# A nanobody against a nucleotidyltransferase domain-containing protein

This site asks a binder to cover an oily surface while accommodating the charges around it. On the target, a nucleotidyltransferase domain-containing protein, a helix presents F70, L73 and M74 beside the acidic D71, and nearby loops carry E45, D47 and Y79. All structures and binding effects described here are computed, not measured.

Target sequence: MSIKESYGRNRAIRRFVKKAKELLSDELIDILIYGSVVRGEAKPESDIDVIVIVNREEFESQMKLASLAFDVLMDTGEYISVQAVKLEDFNRDTIFMRNVREEAIHVV

Starting nanobody: QVQLVESGGGLVQAGGSLRLSCAASGSTFNIKVMGWYRQAPGKQRELVAAIIKDGFIKYADSVKGRFTLSRDNAKNTVYLQMNSLKPEDTAVYYCNVFRRRQYWGQGTQVTVSS

The two are predicted to dock like this:
């Protein structure tokens, strides 16, 4: 992974986080980055995996965040694969959520 | 290393319909975006509709309610159903695929006569 690709990911993450805070306001509980990017295993084509923990409006938040991810992709070339989840769903005992909780970086 | 084959353009009267098709072949693993842009003479290329791999579809405001984008994942193909066409929809329509970078089709002319 090149230094240029690392800078591009950082710019994409910062843009996404800033806009997500503006879009979601009080709905936003947390933003987590997980997956190959945080494990240091990302390849040039790797997605940036993100979970956004929200209060109540999961579907509406997902739609806003997906539109934001599209805008960030077209601006930066980096694809943020985002999933909005409610806190109670994030806290459920599934293999996927355990793995996320173990490795994720909190950015809110 | 992604090849795009577009079809379905042509001449149509205002109020009519056309269906555009774009099939992607070659290195199609992990396509992130498929969609359509258009460019009218003297104007910049603009988004018409695009679908990301998670299923979210973004439409330009000017086509919402008139155009419908759909995807057949088994064929790596997107379709743009264009209804209630207006003369201002006249443009060259380009298929767009994002995998590691953007790939563009040759373009297909859509002409809407009044």

Numbering is sequential along each chain and follows no antibody scheme. Every swap is made in the binder, on the baseline, meaning the best design so far.

## The helix face and the acidic loop

The first design is F56→L/K58→A. In CDR2, F56 rests on target M63, A66 and S67, while K58 lies against target F70 and forms a salt bridge with D71. With these swaps, the predicted association seems to deteriorate sharply. No reliable pose emerges. Losing both an aromatic surface and a charge pair may weaken the hold on the helix.

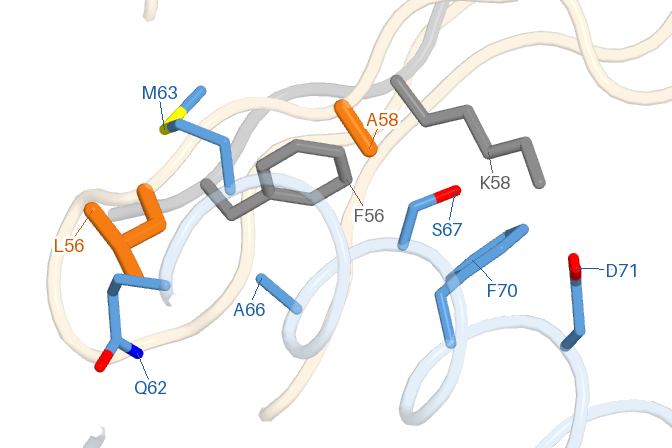
F56→L/K58→A near target A66, S67, F70 and D71, with old side chains gray, new ones orange and target residues blue. Only one of the repeated predictions is pictured each time, with dashes for its possible hydrogen bonds; some don't hold up in repeat predictions, and the text doesn't count them.

K32→N replaces a CDR1 lysine that pairs with target D47, hydrogen-bonds to the E45 backbone and touches Y79. Against the baseline, it likely loses on binding. N32 keeps only the Y79 contact, although binder N30 picks up the E45 backbone. The missing charge is a plausible cause.

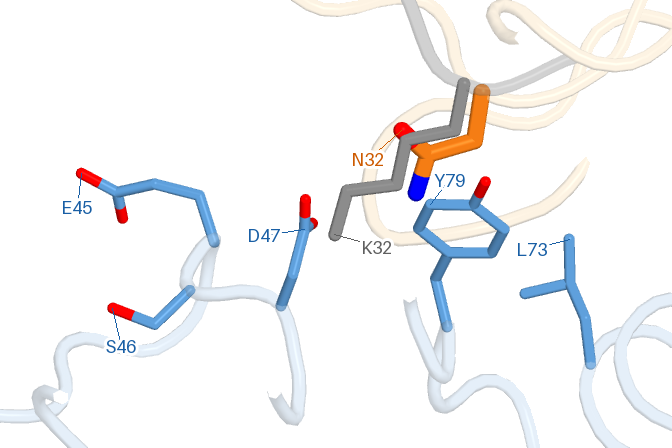
K32→N near target E45, D47 and Y79.

K58→R/R100→L changes the lysine at target F70 and D71, along with a CDR3 arginine that forms a salt bridge with target E45. This variant gains predicted affinity and becomes the baseline. R58 keeps the lysine's contacts and adds hydrogen bonds to the side chain and backbone of target S67, while L100 settles against target P44 and E45. Arginine's broad, donor-rich tip may suit the helix, and leucine the proline ring, but their contributions cannot be separated.

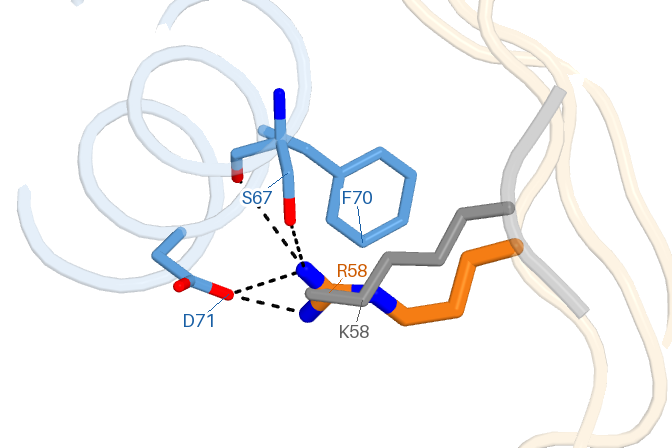
K58→R near target S67, F70 and D71.

## Around the hydrophobic patch

K32→E/I52→Y alters K32, which now lies against target L73 and Y79, and CDR2's I52, which touches target F70. If the binder takes on both, its engagement will likely be severely impaired. The model finds no convincing placement. Glutamate may be repelled by the acidic loop, or tyrosine may crowd the patch.

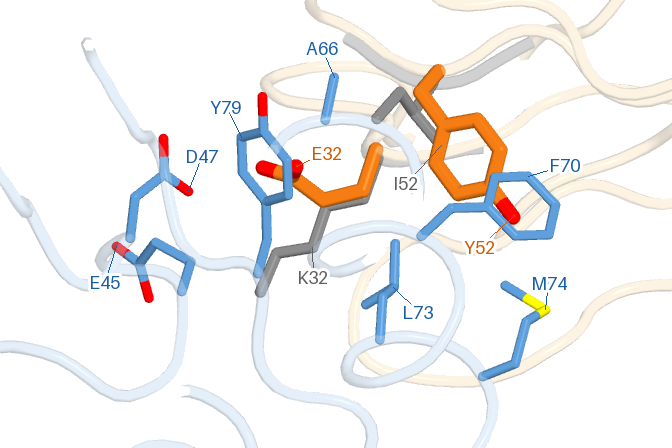
K32→E/I52→Y overlaid on the baseline pose, near target D47, F70, L73 and Y79.

V33→S/F98→L changes CDR1's V33, which contacts target L73 and M74, and CDR3's F98, which covers target L73 and G77. Modeling suggests that the binder loses much of its affinity. Its position becomes uncertain, perhaps because both swaps remove nonpolar surface around target L73.

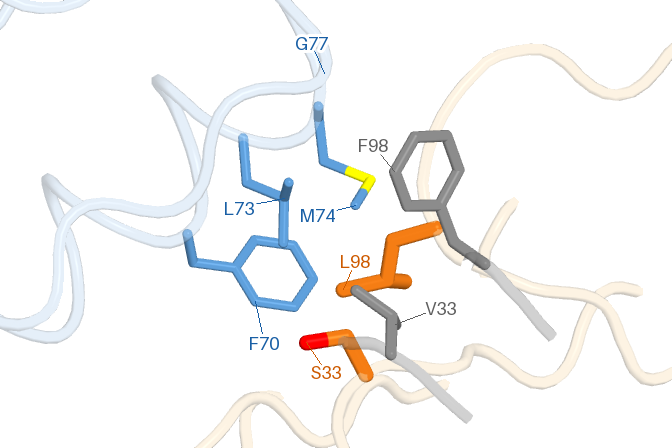
V33→S/F98→L overlaid on the baseline pose, near target L73, M74 and G77.

K53→M/L100→F replaces a CDR2 lysine that pairs with target D47 and touches Y79, plus the leucine at target P44 and E45. The predicted association seems to deteriorate greatly, and no dependable pose remains. Methionine cannot form the salt bridge and phenylalanine may be too bulky, so either could be responsible.

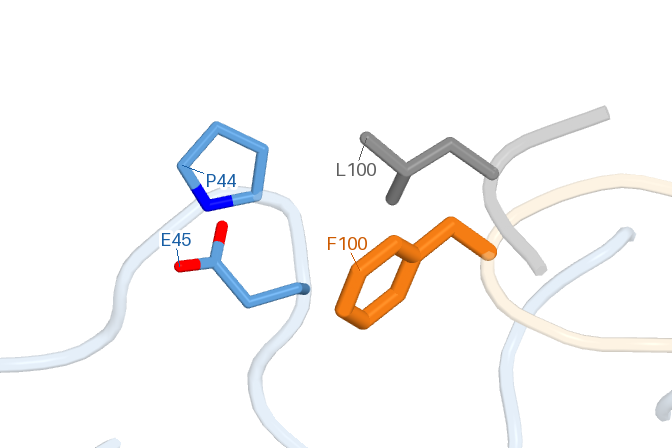
L100→F near target P44 and E45.

F56→Y/F98→Y adds a hydroxyl to each of two rings, the first lying on target A66, S67 and F70, the second on target L73 and G77. Against the baseline, this design likely wins on binding, and both swaps are carried forward. The rings keep their contacts, while Y56 hydrogen-bonds to target S67 and Y98 to the target G77 backbone. The pair probably helps by reaching polar partners without giving up packing.

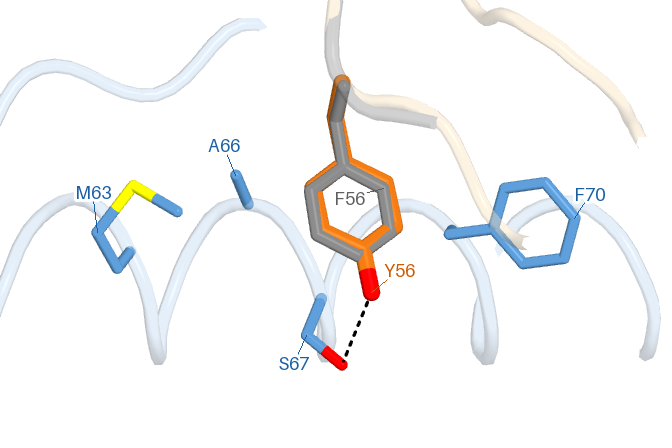
F56→Y near target A66, S67 and F70.

Y56→P replaces the tyrosine that covers target A66, S67 and F70 and bonds to S67. The variant is predicted to lose substantial affinity, with no trustworthy pose. Proline offers neither an aromatic face nor a hydroxyl, and it may also distort the binder's backbone.

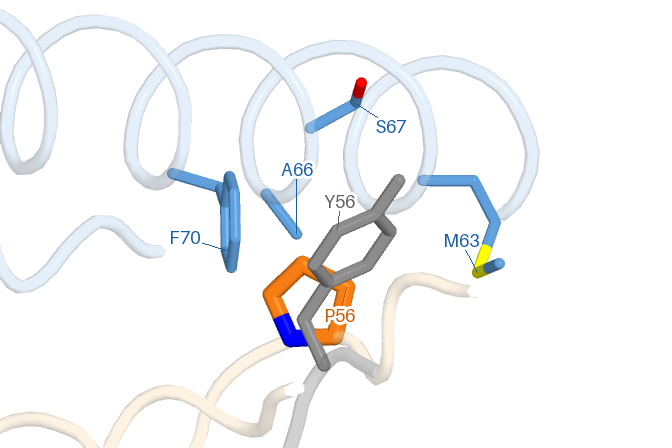
Y56→P overlaid on the baseline pose, near target A66 and S67.

## CDR1 and the acidic loop

N30→F changes an asparagine that hydrogen-bonds to target D47 and the E45 backbone. If the binder takes on this swap, its engagement will likely be impaired. F30 merely leans on target E45, which binder F29 no longer touches. Binder L47 gains contact with target F70, but this apparently does not make up for the lost hydrogen bonds.

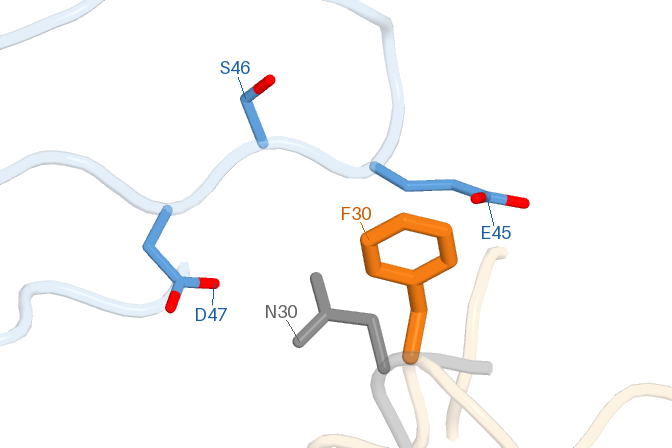
N30→F near target E45 and D47.

N30→E/K32→N changes that same asparagine and the lysine resting on target L73 and Y79. Modeling suggests a large loss of affinity. E30 finds no stable partner, and N32 only grazes the lysine's former neighbors. Binder F29, V33 and D54 also lose contacts with target E45, M74 and Y79, respectively. Adding a negative charge and removing a positive one probably suits the acidic loop poorly.

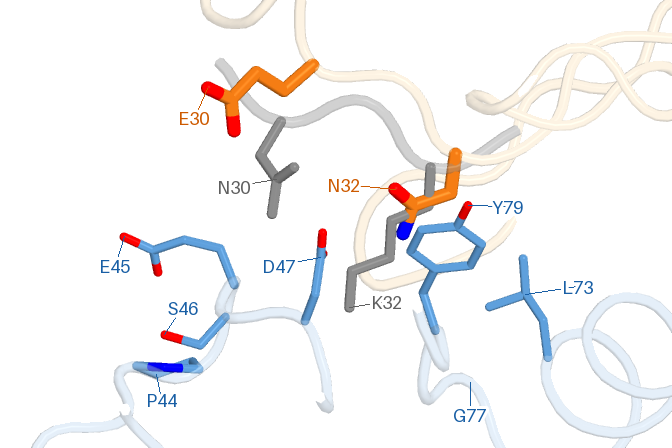
N30→E/K32→N near target E45, D47, L73 and Y79.

K32→M puts an uncharged chain of similar length in place of the lysine at target L73 and Y79. The predicted association seems to deteriorate markedly. M32 touches the same residues, but binder F29 leaves target E45, and the backbone hydrogen bond between binder D54 and target Y79 disappears. Local packing does not explain the loss. As with asparagine and glutamate here, the missing attraction to the acidic loop may matter.

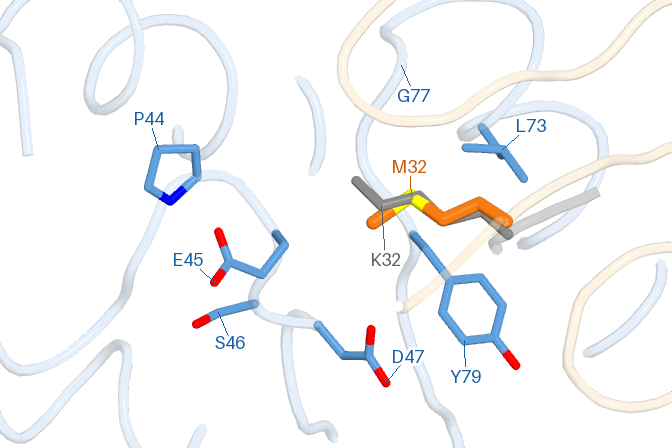
K32→M near target D47, L73 and Y79.

## CDR2 along the helix

D54→N neutralizes an aspartate that contacts target Y79 through a backbone hydrogen bond. Against the baseline, it likely wins on binding and is carried forward. N54 keeps that bond and reaches target A66. Binder I52 gains contact with target A69, although R58 loses its bond to the target S67 backbone. A neutral amide is probably easier than a carboxylate to bury beside the helix.

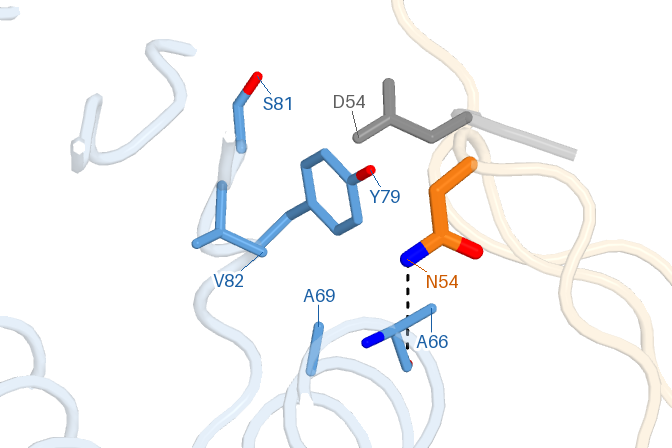
D54→N near target A66, A69 and Y79.

Y56→R exchanges the ring at target A66, S67 and F70, with its hydrogen bond to S67, for a flexible cation. The variant loses much of its predicted affinity and cannot be placed with confidence. Arginine can donate hydrogen bonds, so this result, like that for proline, suggests that the aromatic ring matters.

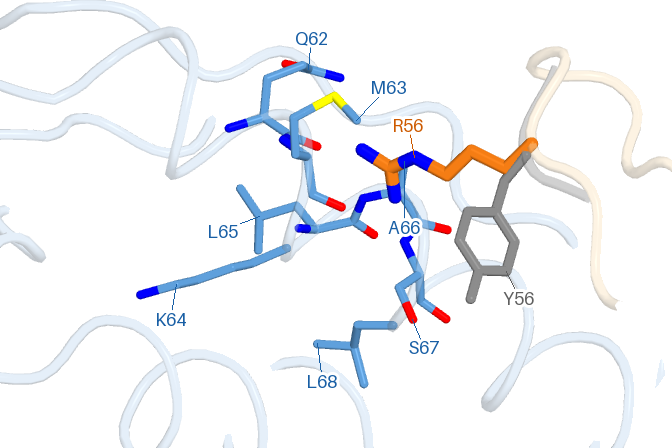
Y56→R overlaid on the baseline pose, near target M63, A66 and S67.

I52→M/Y98→F changes the isoleucine at target A69, F70 and L73 and the tyrosine that covers target L73 and bonds to the G77 backbone. If the binder takes on both, its engagement will likely be strongly impaired. M52 trades target L73 for Y79, F98 keeps its packing without the hydrogen bond, and binder V33 leaves target M74. Looser coverage of the patch and the missing hydroxyl could each contribute.

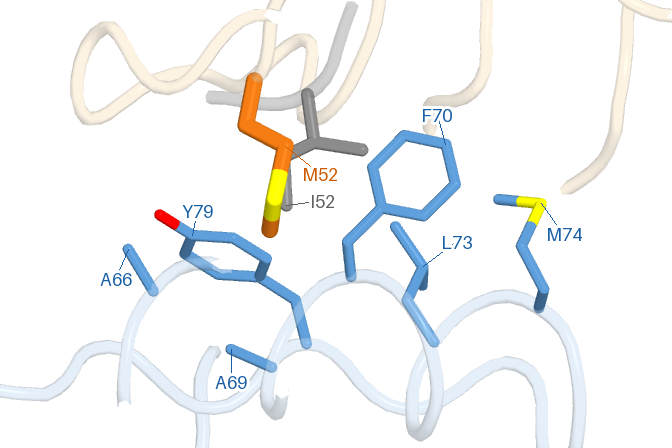
I52→M near target A69, F70, L73 and Y79.

N54→D/R58→I changes the asparagine at target A66 and Y79 and the arginine that engages target S67, F70 and D71. Modeling suggests a steep fall in affinity. The pose shifts, and D54 leaves target A66 while adding hydrogen bonds to Y79 and S81. I58 touches target S67 and F70 but makes no hydrogen bond or salt bridge. Binder K32 regains the acidic loop, while N30 loses target D47 and V33 moves from target L73 and M74 to F70. The new contacts apparently cannot replace the old ones.

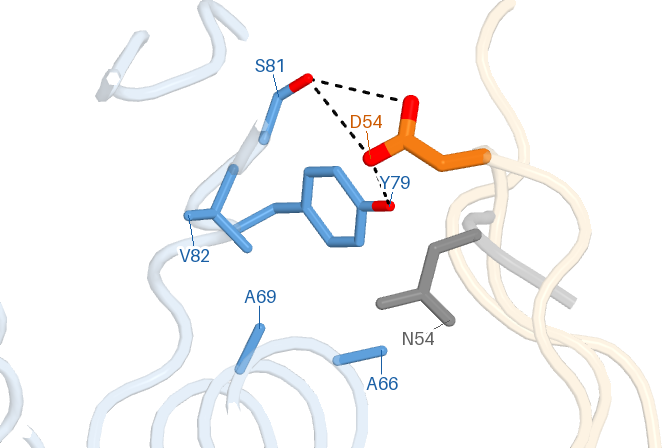
N54→D near target A66, Y79 and S81.

N54→D/R58→K again replaces the asparagine at target A66 and Y79, this time with a conservative change to the arginine at target S67, F70 and D71. The predicted association seems to deteriorate considerably. D54 only brushes target Y79, and K58 keeps target F70 and D71 but loses S67. Binder N30, V33 and I52 also lose target D47, M74 and A69, respectively. Positive charge alone may not suffice at position 58, although the restored aspartate probably bears part of the cost.

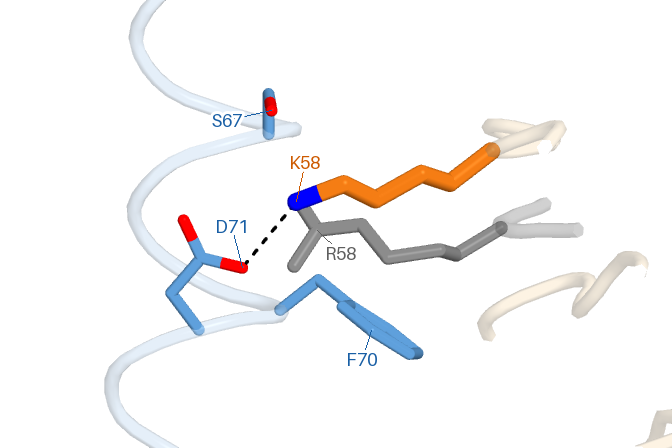
R58→K near target S67, F70 and D71.

## The whole interface

The best design carries D54→N/F56→Y/K58→R/F98→Y/R100→L. It is predicted to bind far better than the starting nanobody, with a confidently modeled interface.

Final sequence: QVQLVESGGGLVQAGGSLRLSCAASGSTFNIKVMGWYRQAPGKQRELVAAIIKNGYIRYADSVKGRFTLSRDNAKNTVYLQMNSLKPEDTAVYYCNVYRLRQYWGQGTQVTVSS

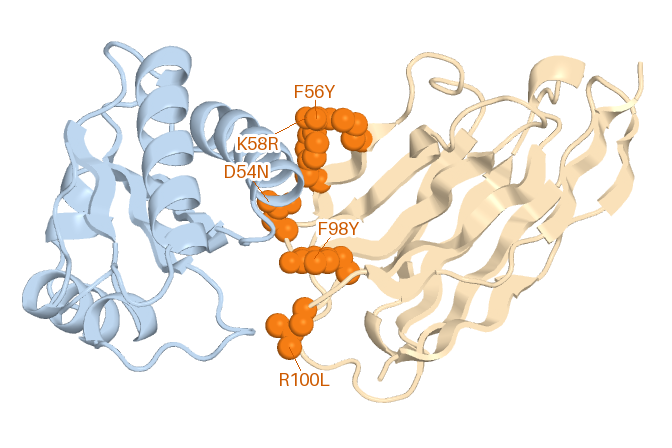
The final complex, with the target pale blue, the binder pale orange and side chains that differ from the start shown as orange spheres.

The predictions favor a nonpolar center, with binder V33, A50 and I52 covering target A69, F70, L73 and M74. Around it, they favor side chains that both pack and make polar contacts: tyrosine at 56 for target S67, tyrosine at 98 for target G77, and arginine at 58 for target S67, F70 and D71. Neutral asparagine is preferred to aspartate at 54. Near the target's acidic loop, the favored binder has a hydrogen-bonding N30, positive K32 and K53, and L100 against target P44. Support for binder positions 33, 52, 53, 58, 98 and 100 comes only from paired swaps, and A50 is untested.

The predictions argue against removing the charge at 32, the ring at 56 or the amide at 30. More tentatively, they also disfavor placing acids near the acidic loop and reshaping the side chains that cover the hydrophobic patch.